# Minibinder design against armadillo repeat-containing protein 7

A binder for this site has to cover nonpolar patches on a row of helices while accommodating the amides and charged side chains that lie among them. Burying a leucine or a tyrosine ring is generally favorable, but burying a neighboring asparagine without a hydrogen-bond partner has a cost. The target is armadillo repeat-containing protein 7 from Tephritidae, and the binder is an 85-residue miniprotein.

Target sequence: MFSSHAHLKRRTPEKGIPRSDYIEHLVEEYHTTTNIEAKEQVTANLANFAYDPINWRYLKESGTLDVFEDCMKGPNERLQLHAIAGYCNICLDPVAFQFITNLEILAQINNLLHATESADIQLNCIALLYQLLTADFCTKEQKALIAIPSLIKQITQLRNESTDPRVKNIATLFCEDFGSRIEEVEDFKNVLATFKTLQ

Starting binder: MFPFFPFFFFADGSLEELKEKLKELYQNLKDDPDYKKLSEEEKEEENEKFIKIYRKRLKRAKAFSDNKEDIDKAIELLEEIVKNS

The predicted pose of the binder on its target:
């Protein structure tokens, strides 16, 4: 686990060019390269830059959020991981929050969580959804759109059945805060049954 | 490239190690050229954003920490760290 000060400093660019230009070069390389290993390296770098809020404006202006969407939708597991981790790192930015809580993007996050067998992707998807739901500016209406019953059921299953202790831990945290939404709807009887039969 | 799960960044360490990490992250903000150009009022706004972000990150790290009390103390000291750094 890299949590040292030295590791944080080594992630700062030192080439004598403005950080905004460096980030734009990474985004351009993502779009122009045909080398999958280069795409993996570039997107990992973008996701890591997203951890420090001083980079958020540059990442938004360069189109990094759209790069992550492209990665999440694609078939490459490492690109998927980098996208979800990048969203985790930037989602407290209000503009990034609105981008990520778009219904199409939420559907893609849910699809990825359902399809993946990667514990790392599971961990980061649940962490992302938890961070969105617990953001100060997340409205009651947005919470209802994010914490849908099928998601809560799926995360509950991961809490109960995952062999990865990190996944169990984040799923437990999620369920402690949001698990009762299923119970409340079951008590009122009709809405979840309708959605379950249409799926 | 590593680490991608930020909840672990603050999960380990004593109160003094947590304070050191926070001071260094705040120093990164202060060293940023865009921050240096700001008025004092604008710097106060950025400092409040820093505090809000790292309060949330520390609270989330508690789920993965054996030192939950030290994290709580670091949260309480966050404004002081920003003011005195």
């Amino acid at each position: 686990m890299f949590s040292s000060h030295a590791h944080l400093k080594r992630r700062t660019p030192e080439k004598g060019i403005p950080r905004s230009d460096y980030i734009e070069h990474l985004v351009e390389e993502y779009h122009t390269t045909t080398n999958i290993e280069a795409k993996e390296q570039v997107t990992a770098n973008l996701a890591n830059f997203a951890y420090d809020p001083i980079n958020w404006r540059y990442l938004k202006e360069s189109g990094t959020l759209d790069v992550f969407e492209d990665c999440m939708k694609g078939p490459n597991e490492r690109l998927q991981l980098h996208a979800i981790a990048g969203y985790c790192n930037i989602c407290l930015d209000p503009v990034a929050f609105q981008f990520i809580t778009n219904l199409e993007i939420l559907a893609q996050i849910n699809n990825l969580l359902h399809a993946t067998e990667s514990a790392d992707i599971q961990l980061n998807c649940i962490a992302l959804l938890y961070q969105l739901l617990t953001a100060d500016f997340c409205t009651k209406e947005q919470k209802a759109l994010i914490a849908i019953p099928s998601l809560i059921k799926q995360i509950t299953q991961l809490r109960n059945e995952s062999t990865d202790p990190r996944v169990k831990n984040i799923a437990t945290l999620f369920c402690e805060d949001f698990g009762s939404r299923i119970e409340e709807v079951e008590d009122f009887k009709n809405v979840l049954a309708t959605f379950k039969t249409l799926q | 490239m590593f680490p991608f799960f930020p909840f672990f960044f603050f999960a380990d360490g004593s109160l003094e190690e947590l304070k050191e990490k926070l001071k260094e992250l705040y120093q990164n903000l202060k060293d940023d050229p865009d921050y240096k150009k700001l008025s004092e009022e604008e710097k106060e706004e950025e400092n409040e954003k820093f505090i809000k972000i790292y309060r949330k990150r520390l609270k989330r790290a508690k789920a993965f920490s054996d030192n939950k009390e030290d994290i709580d103390k670091a949260i309480e000291l966050l404004e002081e760290i920003v003011k005195n750094s």

The starting binder meets the target through a phenylalanine-rich N-terminal loop and helix 1, a few residues of helices 2 and 3, and one face of helix 4. Each mutant is made from and compared with the incumbent, the best design so far. All structures and outcomes here come from computation, and none has been measured.

Mutant 1. The edits F2I, F8Y, F9I and D34Q together are predicted to leave the stability of the complex about unchanged. In a shifted pose, binder I2 settles against target Q41 and A44, while binder Y8 reaches target L123 and hydrogen bonds to R166. Binder I9 keeps target Y51 but loses S3. In helix 3, neutral Q34 merely rests on target R57, where D34 makes a salt bridge as well as a hydrogen bond to target Y58. Gains and losses may cancel, and the starting design remains the incumbent.

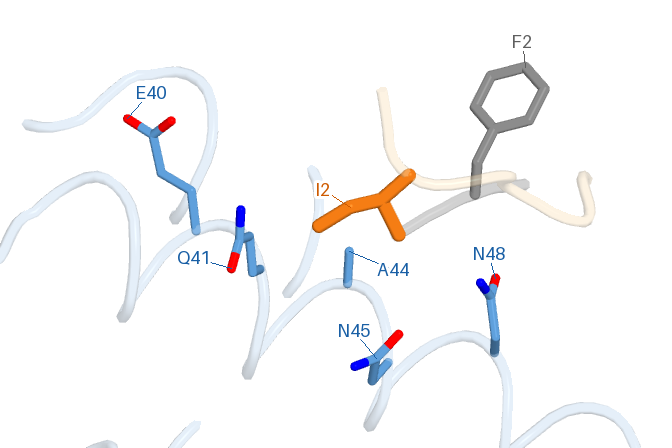
F2I near target E40, Q41, A44, N45 and N48, with the old binder laid onto the new pose, the old side chain in gray, the new one in orange and target residues in blue. Here and below, any dashes link polar atoms that lie close in one sampled model; the text goes by what most predictions agree on, which may be fewer bonds.

Mutant 2. F5R, in the N-terminal loop, is predicted to destabilize the complex and is dropped. The phenylalanine lies against target L123, whereas the arginine makes only a backbone hydrogen bond to target N48. Binder F9 and E24 also lose their packing on target S3 and H5, respectively. A charged side chain is probably a poor substitute for a ring that covers a leucine.

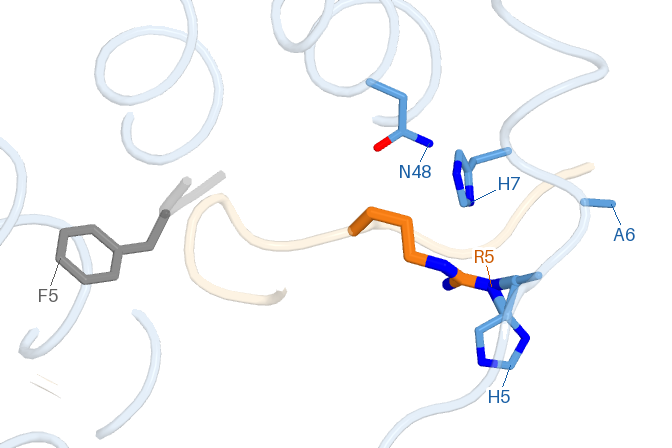
F5R with target H5, A6, H7 and N48, the old binder superposed on the new pose.

Mutant 3. Combining M1L, L29I, R57Y and R60K is predicted to destabilize the complex severely, so none is kept. The mutant cannot be placed reliably on the target, leaving only the old contacts to interpret. In helix 4 of the incumbent, R57 hydrogen bonds to the backbone of target Y51 and N89, and R60 bonds to target Q131 and T134. Binder M1 and L29 touch target Q41 and I54, respectively. Tyrosine cannot reproduce arginine's spread of hydrogen-bond donors, which is a plausible cause, but any of the edits could contribute.

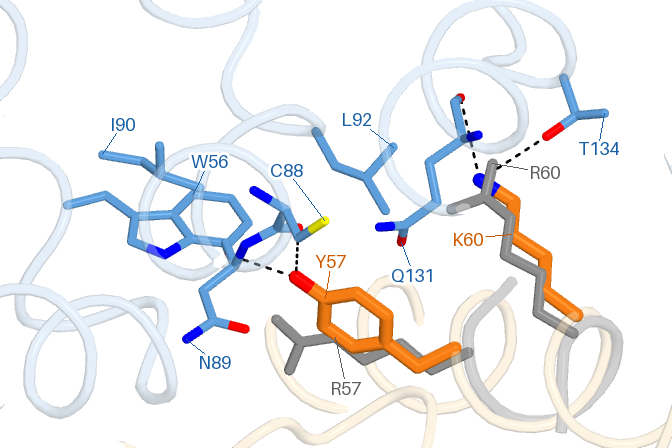
R57Y and R60K with target W56, C88, N89, I90, L92, Q131 and T134.

Mutant 4. The loop edit F4S is predicted to destabilize the complex. Binder F4 fills a patch formed by target A44, A47, N48, H82 and A85, while the serine touches only target F2. The pose shifts, and binder A63 loses its backbone hydrogen bond to target N169. Serine seems too small to hold this loop in place, and the incumbent stands.

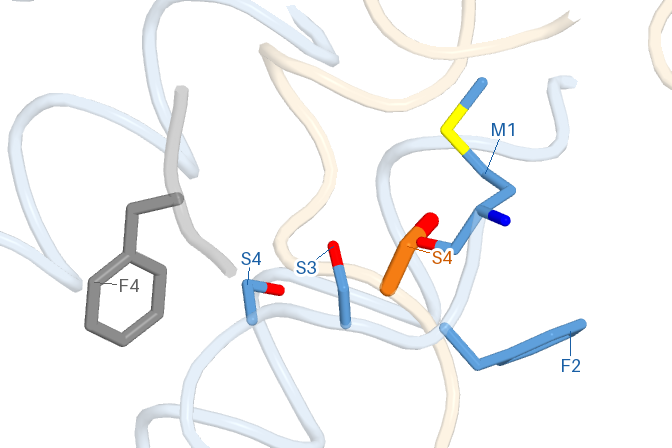
F4S beside target M1, F2, S3 and S4, with the old binder overlaid on the new pose.

Mutant 5. F8Q, in helix 1, is predicted to stabilize the complex greatly, and this mutant becomes the incumbent. The phenylalanine has no consistent partner on the target, whereas the glutamine lies against target F2. Its neighbors adjust too: binder P3 gains target H82, binder F7 gains target Y130, and binder F4 trades target A85 for Y51. The benefit may come less from the glutamine's own contact than from letting a segment crowded with rings settle differently.

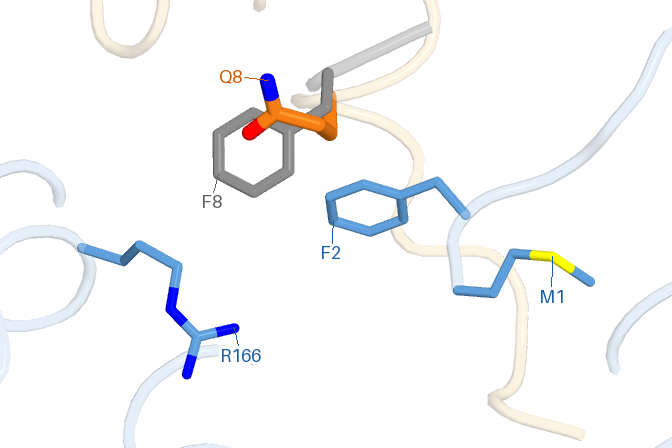
F8Q with target M1, F2 and R166.

Mutant 6. With F2W, P6D, D32W and I53W, the complex is predicted to be strongly destabilized, and the edits are discarded. Each tryptophan finds something new: W2 meets target A44, W32 hydrogen bonds to target Y58, and W53 adds target L92. In helix 1, however, D6 exchanges the proline's packing on target Y51 and C88 for a backbone hydrogen bond to N89. The pose moves, pulling binder F5 off target A127 and binder F7 off target Y130 and I170. Either the added bulk or the new charge could be disrupting the existing fit.

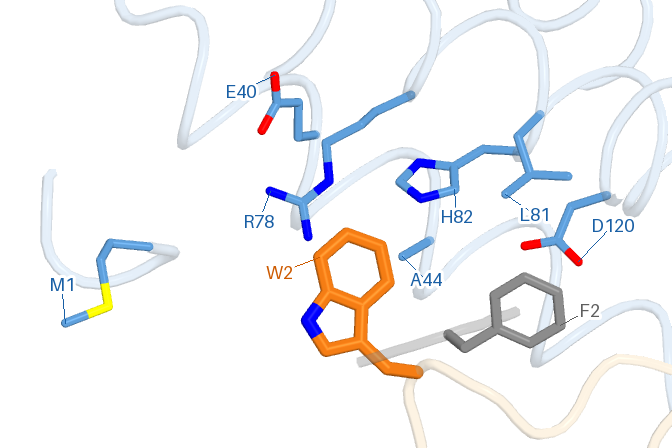
F2W with target M1, E40, A44, R78, L81, H82 and D120.

Mutant 7. The set F10L, D34E, K59F and R60I is predicted to stabilize the complex, and all of it passes into the new incumbent. In helix 4, I60 gives up the arginine's hydrogen bonds to target Q131 and T134 and instead nestles against Y130, Q131 and L173. Binder F59 grazes the same patch, and binder K56 gains a hydrogen bond to target T134. Binder E34 keeps the salt bridge to target R57 but loses Y58, while position 10 remains marginal. Better nonpolar cover of target Y130 and L173 is a reasonable explanation, though no mutant isolates it.

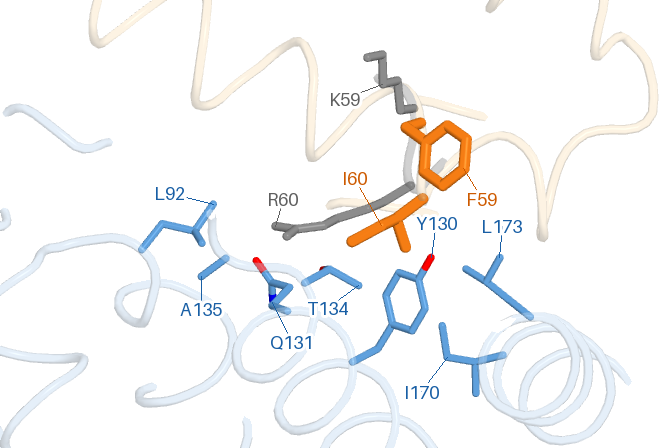
R60I and K59F with target L92, Y130, Q131, T134, A135, I170 and L173.

Mutant 8. The reversion E34D makes no appreciable difference to predicted stability, so E34 stays. Both acids form the salt bridge from helix 3 to target R57, and aspartate also restores the hydrogen bond to target Y58. That bond apparently adds little, and the gain in mutant 7 probably lies with its other edits.

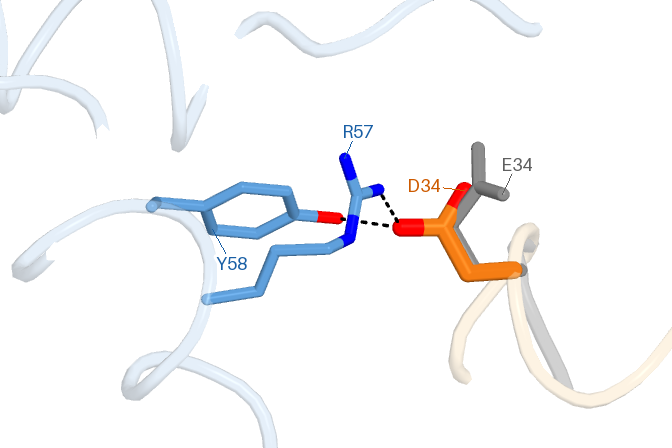
E34D with target R57 and Y58.

Mutant 9. F4M is predicted neither to stabilize nor to destabilize the complex and is not adopted. In this incumbent, binder F4 lies against target S3 and Y51 and makes a backbone hydrogen bond to N48. Methionine preserves the Y51 contact and the hydrogen bond. Set beside the earlier serine, this suggests that the position needs a side chain of some size, though not necessarily a ring.

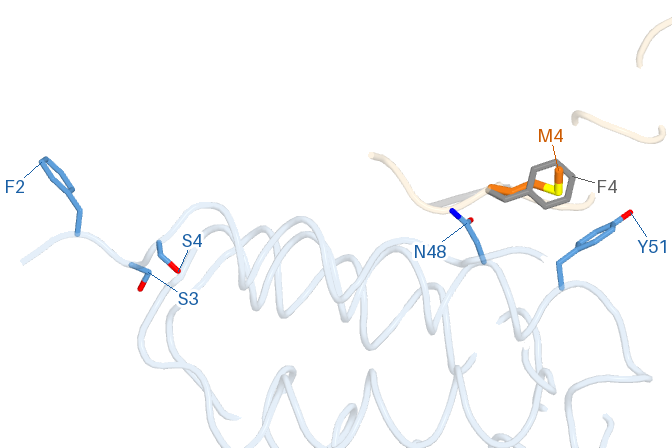
F4M with target F2, S3, S4, N48 and Y51.

Mutant 10. K43R leaves the modelled complex about as stable as before, and the lysine is retained. Neither side chain at this helix 4 position makes a lasting contact with the target. The edit also conserves the positive charge, so the interface has little to respond to.

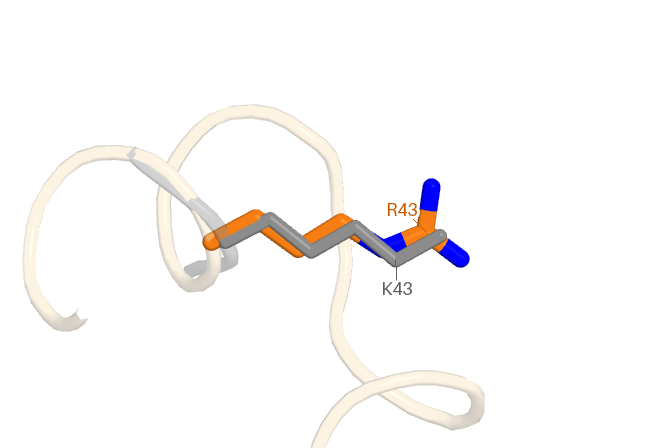
K43R, with no target residue near enough to be drawn.

Mutant 11. F64Y, in helix 4, is predicted to destabilize the complex and is rejected. The phenylalanine sits among target L123, R166, N169 and I170, but the tyrosine keeps only L123 and R166. Binder I60 and A63 both come away from target L173, although binder F59 picks it up. The added hydroxyl may be hard to accommodate in this largely nonpolar spot, displacing the ring and its neighbors on the helix.

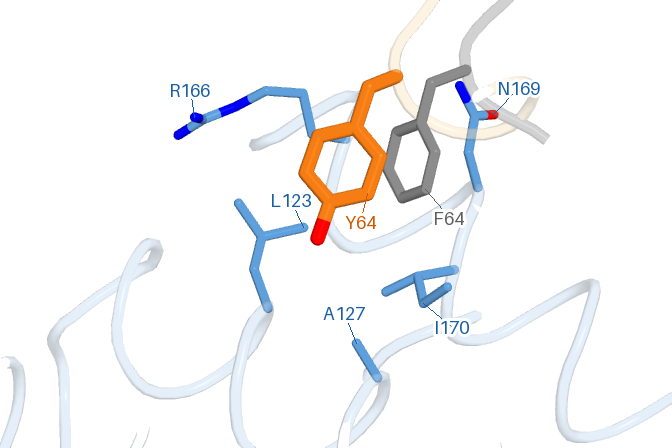
F64Y with target L123, A127, R166, N169 and I170.

Mutant 12. For F2P, the prediction is essentially no change in stability, and the incumbent stays. Binder F2 only brushes target M1, N48 and D120, and the proline has no persistent partner. Binder M1 loses target A44 and N45, and binder N28 loses its hydrogen bond to target D52. The very tip of the loop therefore seems to contribute little.

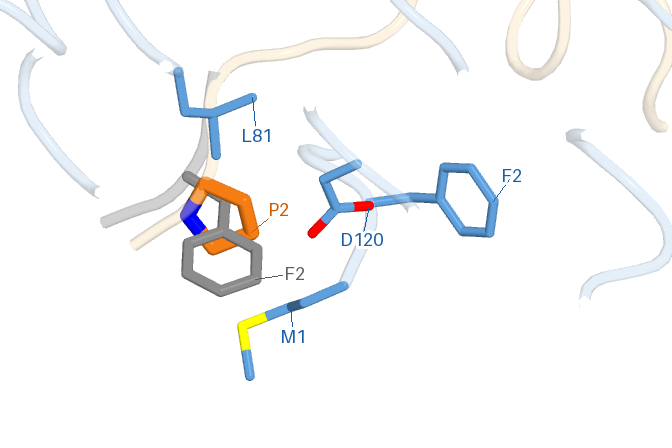
F2P with target M1, F2, L81 and D120.

Mutant 13. Together, M1F, P6Y, Y54M and R57M are predicted to destabilize the complex, and none is carried forward. Binder M57 lacks the arginine's hydrogen bonds to the backbone of target Y51 and N89, and binder F1 leaves target A44 and N45. Binder Y6 and M54 also leave target Y51, the former for N89 and Q131 and the latter for P53. Further along helix 4, I60 and A63 lose target L173. As in mutant 3, suspicion falls on the loss of binder R57, but the accompanying edits prevent a firm assignment.

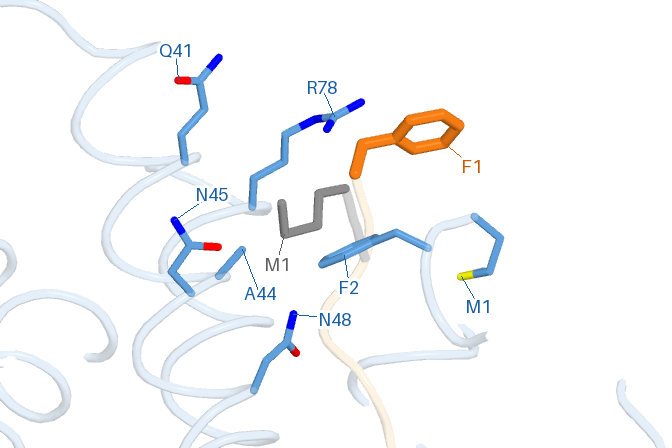
M1F with target M1, F2, Q41, A44, N45, N48 and R78.

Mutant 14. The charge reversal K23E, in helix 2, is predicted to be neutral for the complex and is not kept. Neither residue engages the target in a sustained way. The hydrogen bond from binder N28 to target D52 disappears without evident cost, as it does in mutant 12, which suggests that it is dispensable.

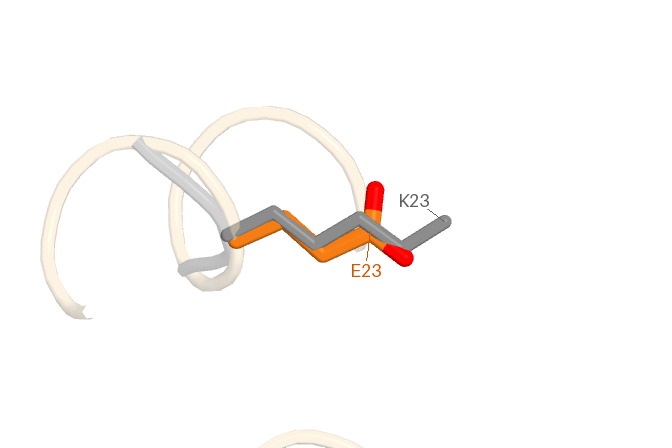
K23E, which has no target residue close enough to show.

Mutant 15. F4R, F5L, Q8I and D31G leave predicted stability roughly where it is, so the incumbent holds. Binder R4 still lies on target Y51 and makes backbone hydrogen bonds to N48 and N89, its long stem perhaps standing in for the ring. Binder L5 keeps target L123 and N124 but not A127. Binder I8 and G31 have no regular target partner. Elsewhere, binder D32 gains a salt bridge to target R19, while binder Y54 and R57 lose their packing on target Y51. Unless the other edits compensate, the tolerance of I8 suggests that mutant 5 owes more to removing phenylalanine than to adding glutamine.

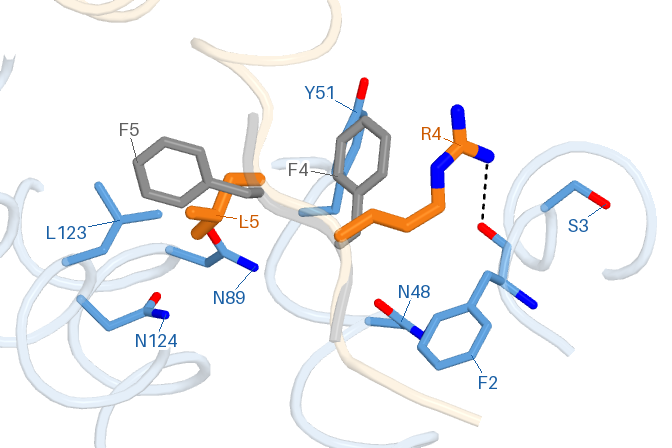
F4R and F5L with target F2, S3, N48, Y51, N89, L123 and N124.

The best design overall is mutant 7, which carries F8Q, F10L, D34E, K59F and R60I. It is predicted to form a far more stable complex than the starting binder, and its interface is modelled with confidence.

Final binder: MFPFFPFQFLADGSLEELKEKLKELYQNLKDDPEYKKLSEEEKEEENEKFIKIYRKRLFIAKAFSDNKEDIDKAIELLEEIVKNS

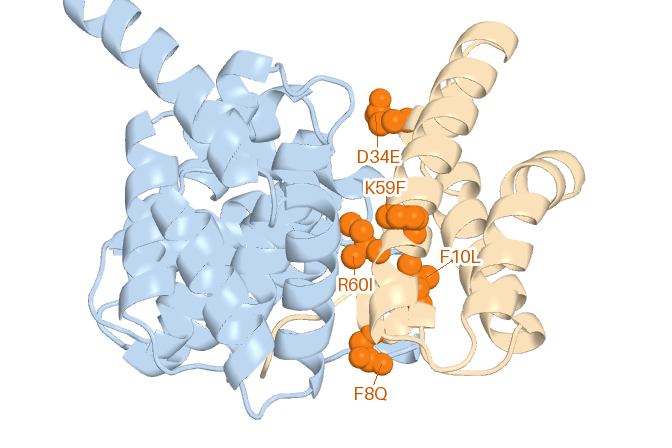
The whole final complex, with the target in pale blue, the binder in pale orange and the side chains that differ from the start as orange spheres.

The predictions favor a binder that covers target L123, A127, Y130, I170 and L173 with nonpolar side chains. On helix 4, that means phenylalanine rather than tyrosine at position 64, and probably isoleucine at 60 beside phenylalanine at 59, although that pair is tested only within a larger set. In the binder's N-terminal loop, position 5 suits a hydrophobic residue such as phenylalanine or leucine. Position 4 needs enough length to lie on target Y51, which phenylalanine, methionine and arginine all provide. Binder position 8 does much better with glutamine than with phenylalanine, and isoleucine appears tolerable.

Among polar contacts, the favored designs keep binder R57 against the backbone of target Y51 and N89, binder K56 at target T134, and either acid at binder position 34 opposite target R57. Binder positions 2, 23 and 43 are indifferent to the single edits tried. The predictions argue against serine at 4, arginine at 5 and tyrosine at 64. With less certainty about the cause, they also disfavor combinations that replace binder R57 or that pair an acid at 6 with several new tryptophans.